User: A phenylalanine sits among charged residues on a helix of this YlxR domain-containing protein from Luteimicrobium subarcticum. How does the nanobody meet it?

Target: MSYAPHESAPRTGSSGLPTSDDRRSQGPVGPAGPVRTCIGCRERVPRSDLVRLVVRQDGAPALVVDAACRMPGRGAWLHPRVRCLELAERRHAFTRALRHSGPLDTDDVRRFVAEHQE

Starting nanobody: QVQLQESGGGLVQAGGSLRLSCAASGGTFRLFSMGWFRQAPGKEREFVAASAGSGRSTYYADSVRGRFTISRDNAKNTVYLEMNSLKPEDTAVYYCAASSLFTSRVSNPSEYDFWGQGTQVTVSS

Co-folded model of the target and the binder:
Amino acid sequence: MSYAPHESAPRTGSSGLPTSDDRRSQGPVGPAGPVRTCIGCRERVPRSDLVRLVVRQDGAPALVVDAACRMPGRGAWLHPRVRCLELAERRHAFTRALRHSGPLDTDDVRRFVAEHQE
Amino acid sequence: QVQLQESGGGLVQAGGSLRLSCAASGGTFRLFSMGWFRQAPGKEREFVAASAGSGRSTYYADSVRGRFTISRDNAKNTVYLEMNSLKPEDTAVYYCAASSLFTSRVSNPSEYDFWGQGTQVTVSS
Repeated sequence: MSYAPHESAPRTGSSGLPTSDDRRSQGPVGPAGPVRTCIGCRERVPRSDLVRLVVRQDGAPALVVDAACRMPGRGAWLHPRVRCLELAERRHAFTRALRHSGPLDTDDVRRFVAEHQE
Repeated sequence: QVQLQESGGGLVQAGGSLRLSCAASGGTFRLFSMGWFRQAPGKEREFVAASAGSGRSTYYADSVRGRFTISRDNAKNTVYLEMNSLKPEDTAVYYCAASSLFTSRVSNPSEYDFWGQGTQVTVSS
């Protein structure tokens, strides 16, 4: 029993789901600025509502919050709230979107969400 | 681009207190991990304290735990280091630093992308 959401997703990457890659300067621009898709709830929202997550490989692989959007590499975008983090974890969305095999330490992201959840 | 400006350094007698401030401009201050480092002449820069996220997570080097307190005011984009019970070995240039990454690796200087120019703290015996 697996959940594989393909609705409205671009047809690239592991499942055709849109992944946020901020190496491009911007996604589609609406009235509130650039728009990104939350990897948890899959809603398209202003980028300012989301945080960028990347994998850091120096040591045990870990998911980190790239608050200034300065880290190179593939990223994912997430609402900083527990529900969205749990949805993404349950679907193994980080592994797929970030093209990362093996264990991935998410403690820093979980702590960030707990500190910044409104 | 984030800019950091330290203030509050100076000369103080052993046992005294100082409060350092670091004003940040540019970027999204509330999301950054903020740290204080210090460097004495002829020594490597060493970690002093860090405040991650909203300020709920704070970290201290063992040498300053119980004497120094880091705090932040996200409305003023400012991080503080209150230094009490100062010792001559606390004499150093103190640097404010900011990391665009939220990570538990707060004691490593390479984790910080932005640095202030430093403020001198001198503790006389």

Model: That is target F112, contacted by binder L31 in CDR1 and F102 in CDR3. CDR3 also pairs with the backbone of target V65 and A67, while CDR2 hydrogen-bonds to target E115. All structures and outcomes here are computed, so real binding may differ. Numbering is sequential along each chain, and each mutant is compared with the reference, the best design so far.

User: What do R30L, F102Y and R105T do?

Model: Binder R30 grazes target H116, F102 lies against target V65, D108, R111 and F112, and R105 forms a salt bridge with target D58. The mutant is predicted to be damaging. It has no reliable pose, so the cause is unclear, though losing the salt bridge may contribute.

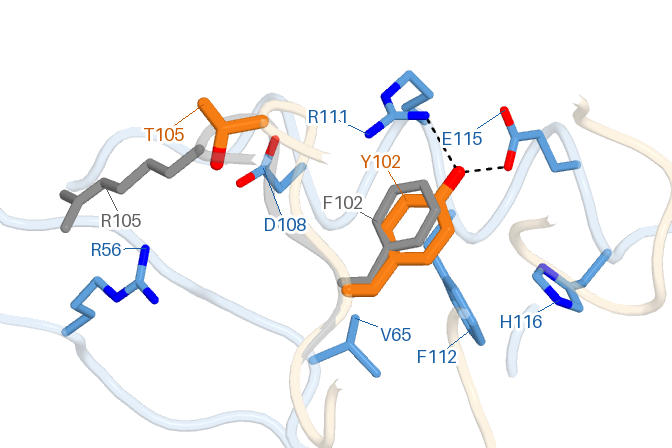
F102Y and R105T, with old side chains gray, new ones orange, and target residues including R56, V65 and F112 blue. In every panel, a dashed line is a polar contact in that particular model; the text counts only contacts that most of the models share.

User: And L31F, S99L and F114I?

Model: Binder L31 touches target A67 and F112, while S99 and F114 in CDR3 have no stable partner. This set is predicted to be strongly advantageous and becomes the reference. The pose shifts, and F31 nestles among target L50, V51, P80, F112 and H116, whereas L99 and I114 only brush the surface. The ring probably fills a hydrophobic pocket better, although its effect is not isolated.

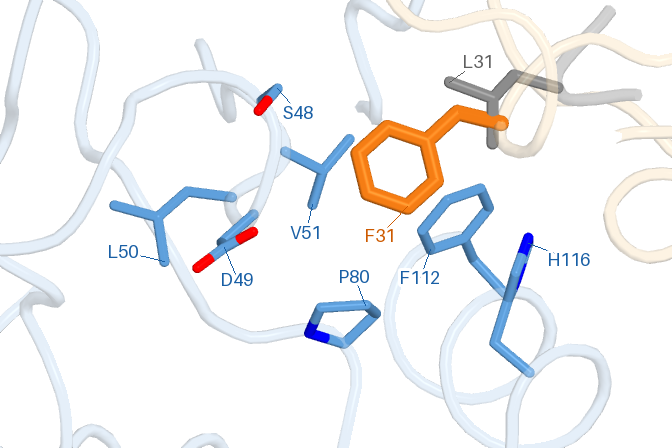
L31F beside target L50, V51, P80 and F112.

User: What about S54D, L99Y and I114T?

Model: Binder S54 hydrogen-bonds to the backbone of target E115, L99 skims target A67, and I114 skims target A68 and R70. Together the mutations are predicted to be severely damaging. No dependable complex emerges. Repulsion between the aspartate and target E115 is one possible cause.

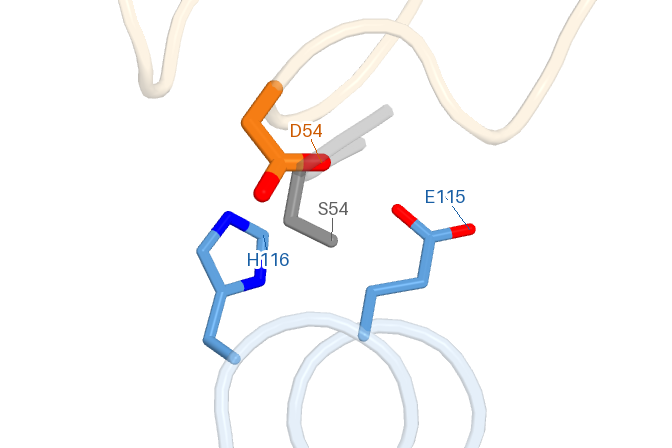
S54D beside target E115 and H116.

User: How about S54Q, S100E and L101Y?

Model: Binder S54 contacts target E115 and H116, S100 pairs with the backbone of target A67 and A68, and L101 rests on target D66 and M71. The combination is predicted to be very damaging. Its placement is uncertain, but the larger side chains may crowd the interface.

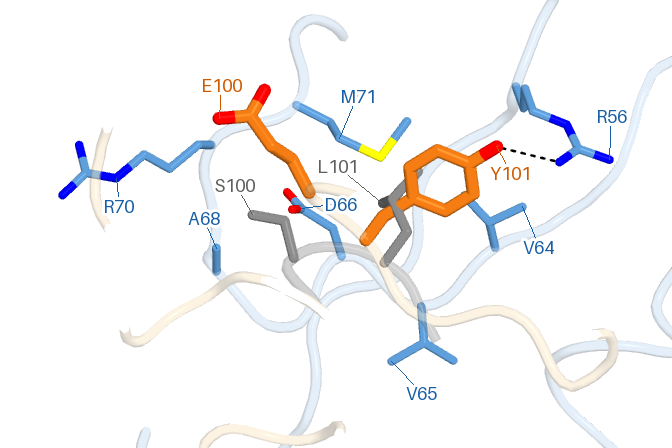
L101Y and S100E near target D66, A68 and M71.

User: What does A52T do alone?

Model: Binder A52, in CDR2, only just reaches target E115. The mutation is predicted to be advantageous and is carried forward. T52 lies against that glutamate and hydrogen-bonds to it, while neighbouring CDR2 contacts rearrange. A small hydroxyl-bearing side chain probably suits the carboxylate better than a methyl group does.

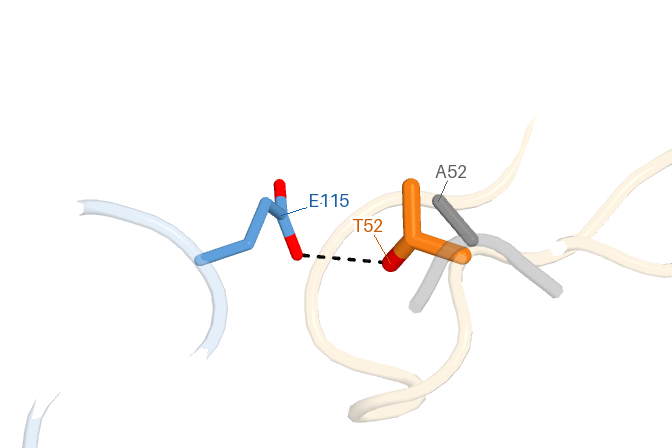
A52T beside target E115.

User: And F32D?

Model: Binder F32, in CDR1, covers target A67 and A68. Aspartate here is predicted to be highly damaging. The nanobody cannot be placed reliably, plausibly because a short, charged side chain is a poor partner for nonpolar alanines.

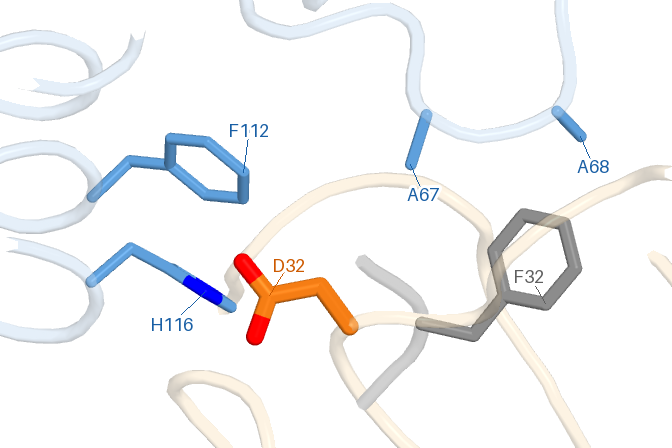
F32D laid onto the reference pose, near target A67 and A68.

User: What happens with F31I, T52I and G53A?

Model: Binder F31 occupies the pocket, T52 bonds to target E115, and G53 grazes target H116. These mutations are predicted to be strongly damaging. A53 gains contact with target F112, but I31 misses target L50 and P80, and I52 touches E115 without a hydrogen bond. Either loss could matter.

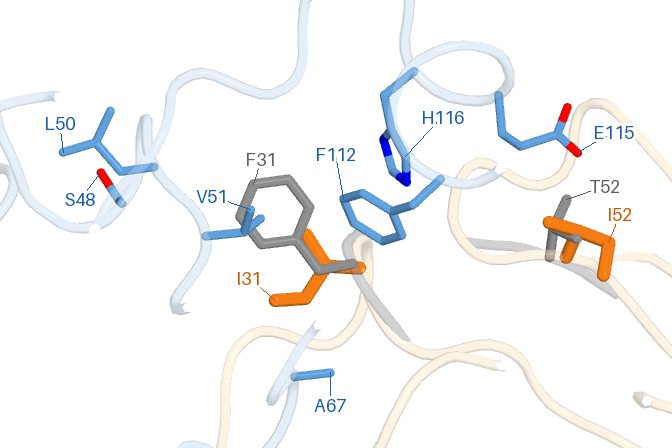
F31I and T52I with target L50, V51, F112 and E115.

User: And T28L, D113W and I114W?

Model: Binder T28 brushes target S48, D113 forms a salt bridge with target R70, and I114 lightly touches target A68 and R70. The mutant is predicted to be very damaging. L28 and W114 sit more fully against the same partners, while W113 merely skims target Y3 and A4. The added packing apparently cannot offset the bulk or the lost charge pair.

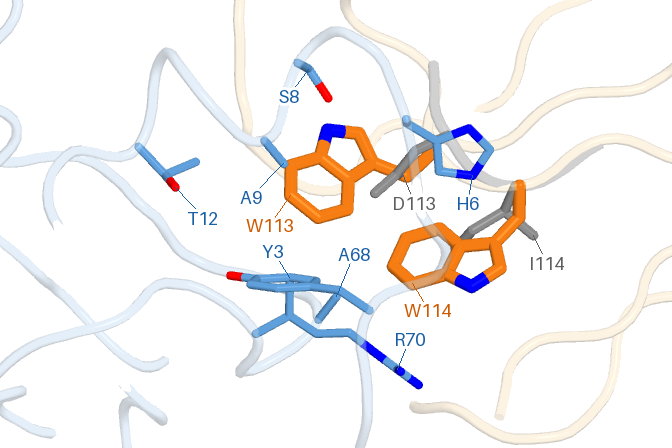
D113W and I114W with target Y3, A68 and R70, the old binder laid onto the new pose.

User: What about R30S, S33T and S107P?

Model: Binder R30 hydrogen-bonds to the backbone of target S48, while S33 in CDR1 and S107 in CDR3 make no lasting contact. This trio is predicted to be advantageous and gives the new reference. The S30 backbone bonds to target H116, T28 takes over the S48 bond, and L101 gains target V64. T33 and P107 still lack partners, so any contribution from them may come through loop shape.

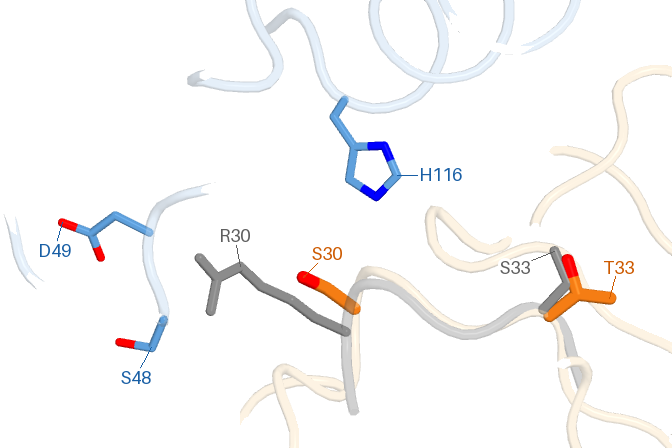
R30S and S33T with target S48, D49 and H116.

User: How do S30H, F31I and S54R fare?

Model: Binder S30 bonds to target H116, F31 fills the pocket, and S54 bonds to target E115. Replacing them is predicted to be severely damaging. In a shifted pose, R54 gains a salt bridge with target E118, but H30 loses the backbone bond, I31 loses target L50, V51 and P80, and T52 leaves E115. Those losses probably outweigh the new charge pair.

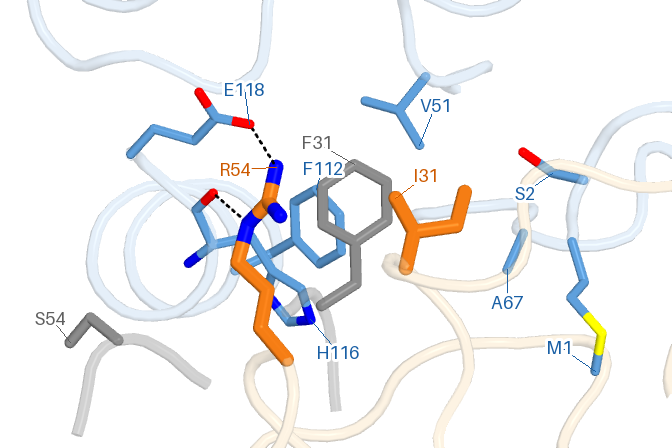
F31I and S54R with target A67, F112, H116 and E118.

User: And T28G, S30A and S57Y?

Model: Binder T28 and S30 hydrogen-bond to target S48 and H116 respectively, and S57 in CDR2 has no regular partner. The set is predicted to be highly damaging. With no trustworthy pose, the contacts cannot explain why, though glycine removes the T28 hydroxyl and may loosen CDR1.

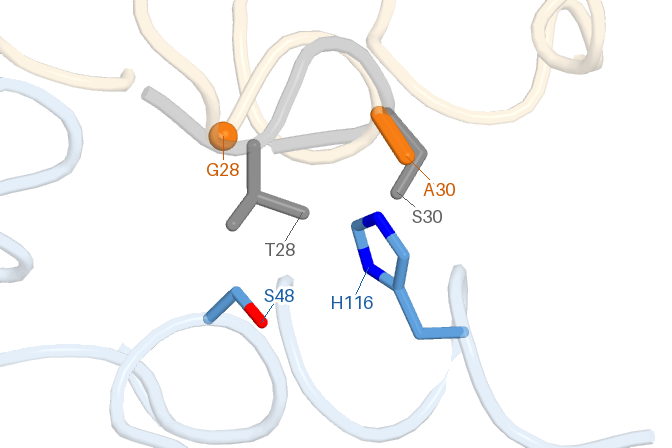
S30A and T28G laid onto the reference pose, with target S48 and H116.

User: What do S57I, S100Y and F102L do?

Model: Binder S57 is unengaged, S100 pairs with target A67 and A68, and F102 lies between target V65 and the F112 helix. This mutant is predicted to be strongly damaging. Its docking is unresolved. Tyrosine may obstruct the backbone pairing, or leucine may underfill the space the ring leaves.

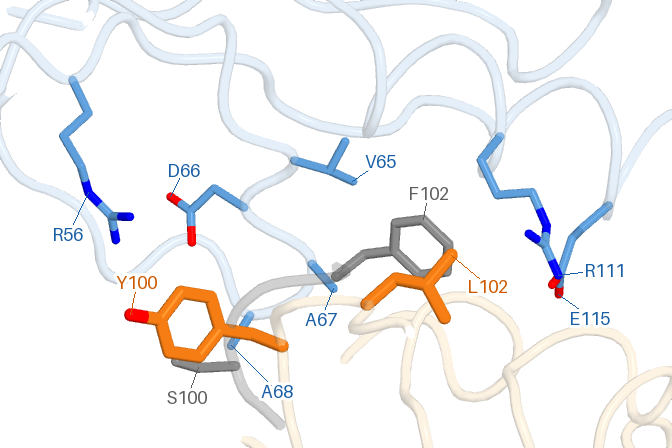
S100Y and F102L laid onto the reference pose, near target V65, A67 and R111.

User: What does F32D do in the current reference?

Model: Binder F32 still covers target A67 and A68. The mutation is again predicted to be highly damaging. No convincing pose forms, which supports the idea that this patch needs nonpolar cover.

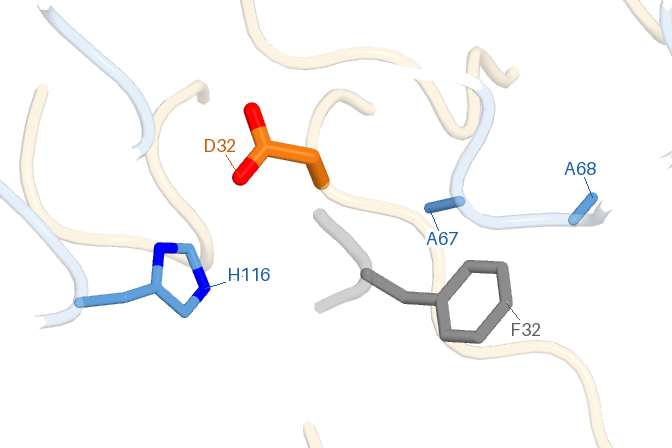
F32D with target A67, A68 and H116.

User: And S30R, F31Y and I114F?

Model: Binder S30 bonds to target H116, F31 sits in the pocket, and I114 leans on target R70. Together these are predicted to be very damaging. Y31 stays in the pocket and bonds to the backbone of target D49, R30 regains target S48, and F114 adds target A68. Binder T28 loses its bond, and L101 loses target V64. The contacts do not readily explain so large a drop, though burying the tyrosine hydroxyl may be costly.

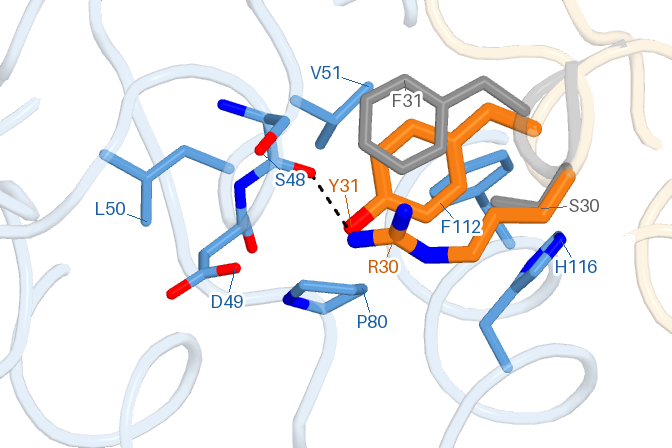
F31Y and S30R with target S48, D49 and F112, the old binder laid onto the new pose.

User: What about S57K, S100D and L101I?

Model: Binder S57 lacks a partner, S100 pairs with target A67 and A68, and L101 spans target V64, D66 and M71. The combination is predicted to be severely damaging. K57 stays unengaged, and D100 keeps the pairing and adds a salt bridge with target R70, but I101 retains only M71. Isoleucine's branching may fit poorly, or the aspartate may pay too much to shed water.

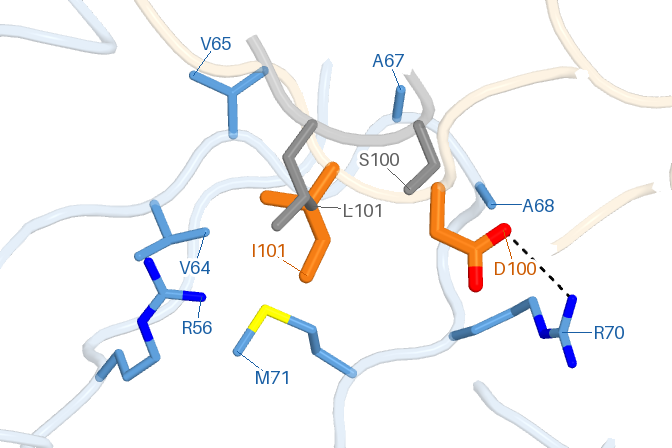
S100D and L101I near target V64, D66, R70 and M71.

User: Which design comes out best, and what does this target want?

Model: The best carries R30S, L31F, S33T, A52T, S99L, S107P and F114I. It ranks far above the start, with a confidently predicted interface.

Final nanobody: QVQLQESGGGLVQAGGSLRLSCAASGGTFSFFTMGWFRQAPGKEREFVAASTGSGRSTYYADSVRGRFTISRDNAKNTVYLEMNSLKPEDTAVYYCAALSLFTSRVPNPSEYDIWGQGTQVTVSS

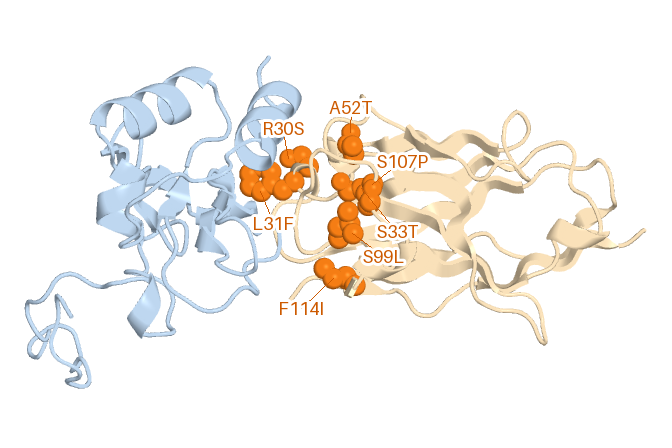
The whole final complex, with the target pale blue, the binder pale orange and side chains that differ from the start as orange spheres.

The predictions favor a nonpolar core: binder F31 in the pocket of target L50, V51, P80 and F112, F32 over target A67 and A68, L101 against target V64 and M71, and F102 between target V65 and the helix. Around it they favor small polar residues, with binder T52 and S54 bonding to target E115, T28 to target S48, S104 to target D108, and S30 and S100 bonding through their backbones.

Only positions 32 and 52 are tested alone, and they argue against aspartate at 32 and for threonine at 52. Less directly, the predictions disfavor isoleucine or tyrosine at binder position 31, charged or bulky residues at 54 and 100, and giving up existing packing for a new salt bridge.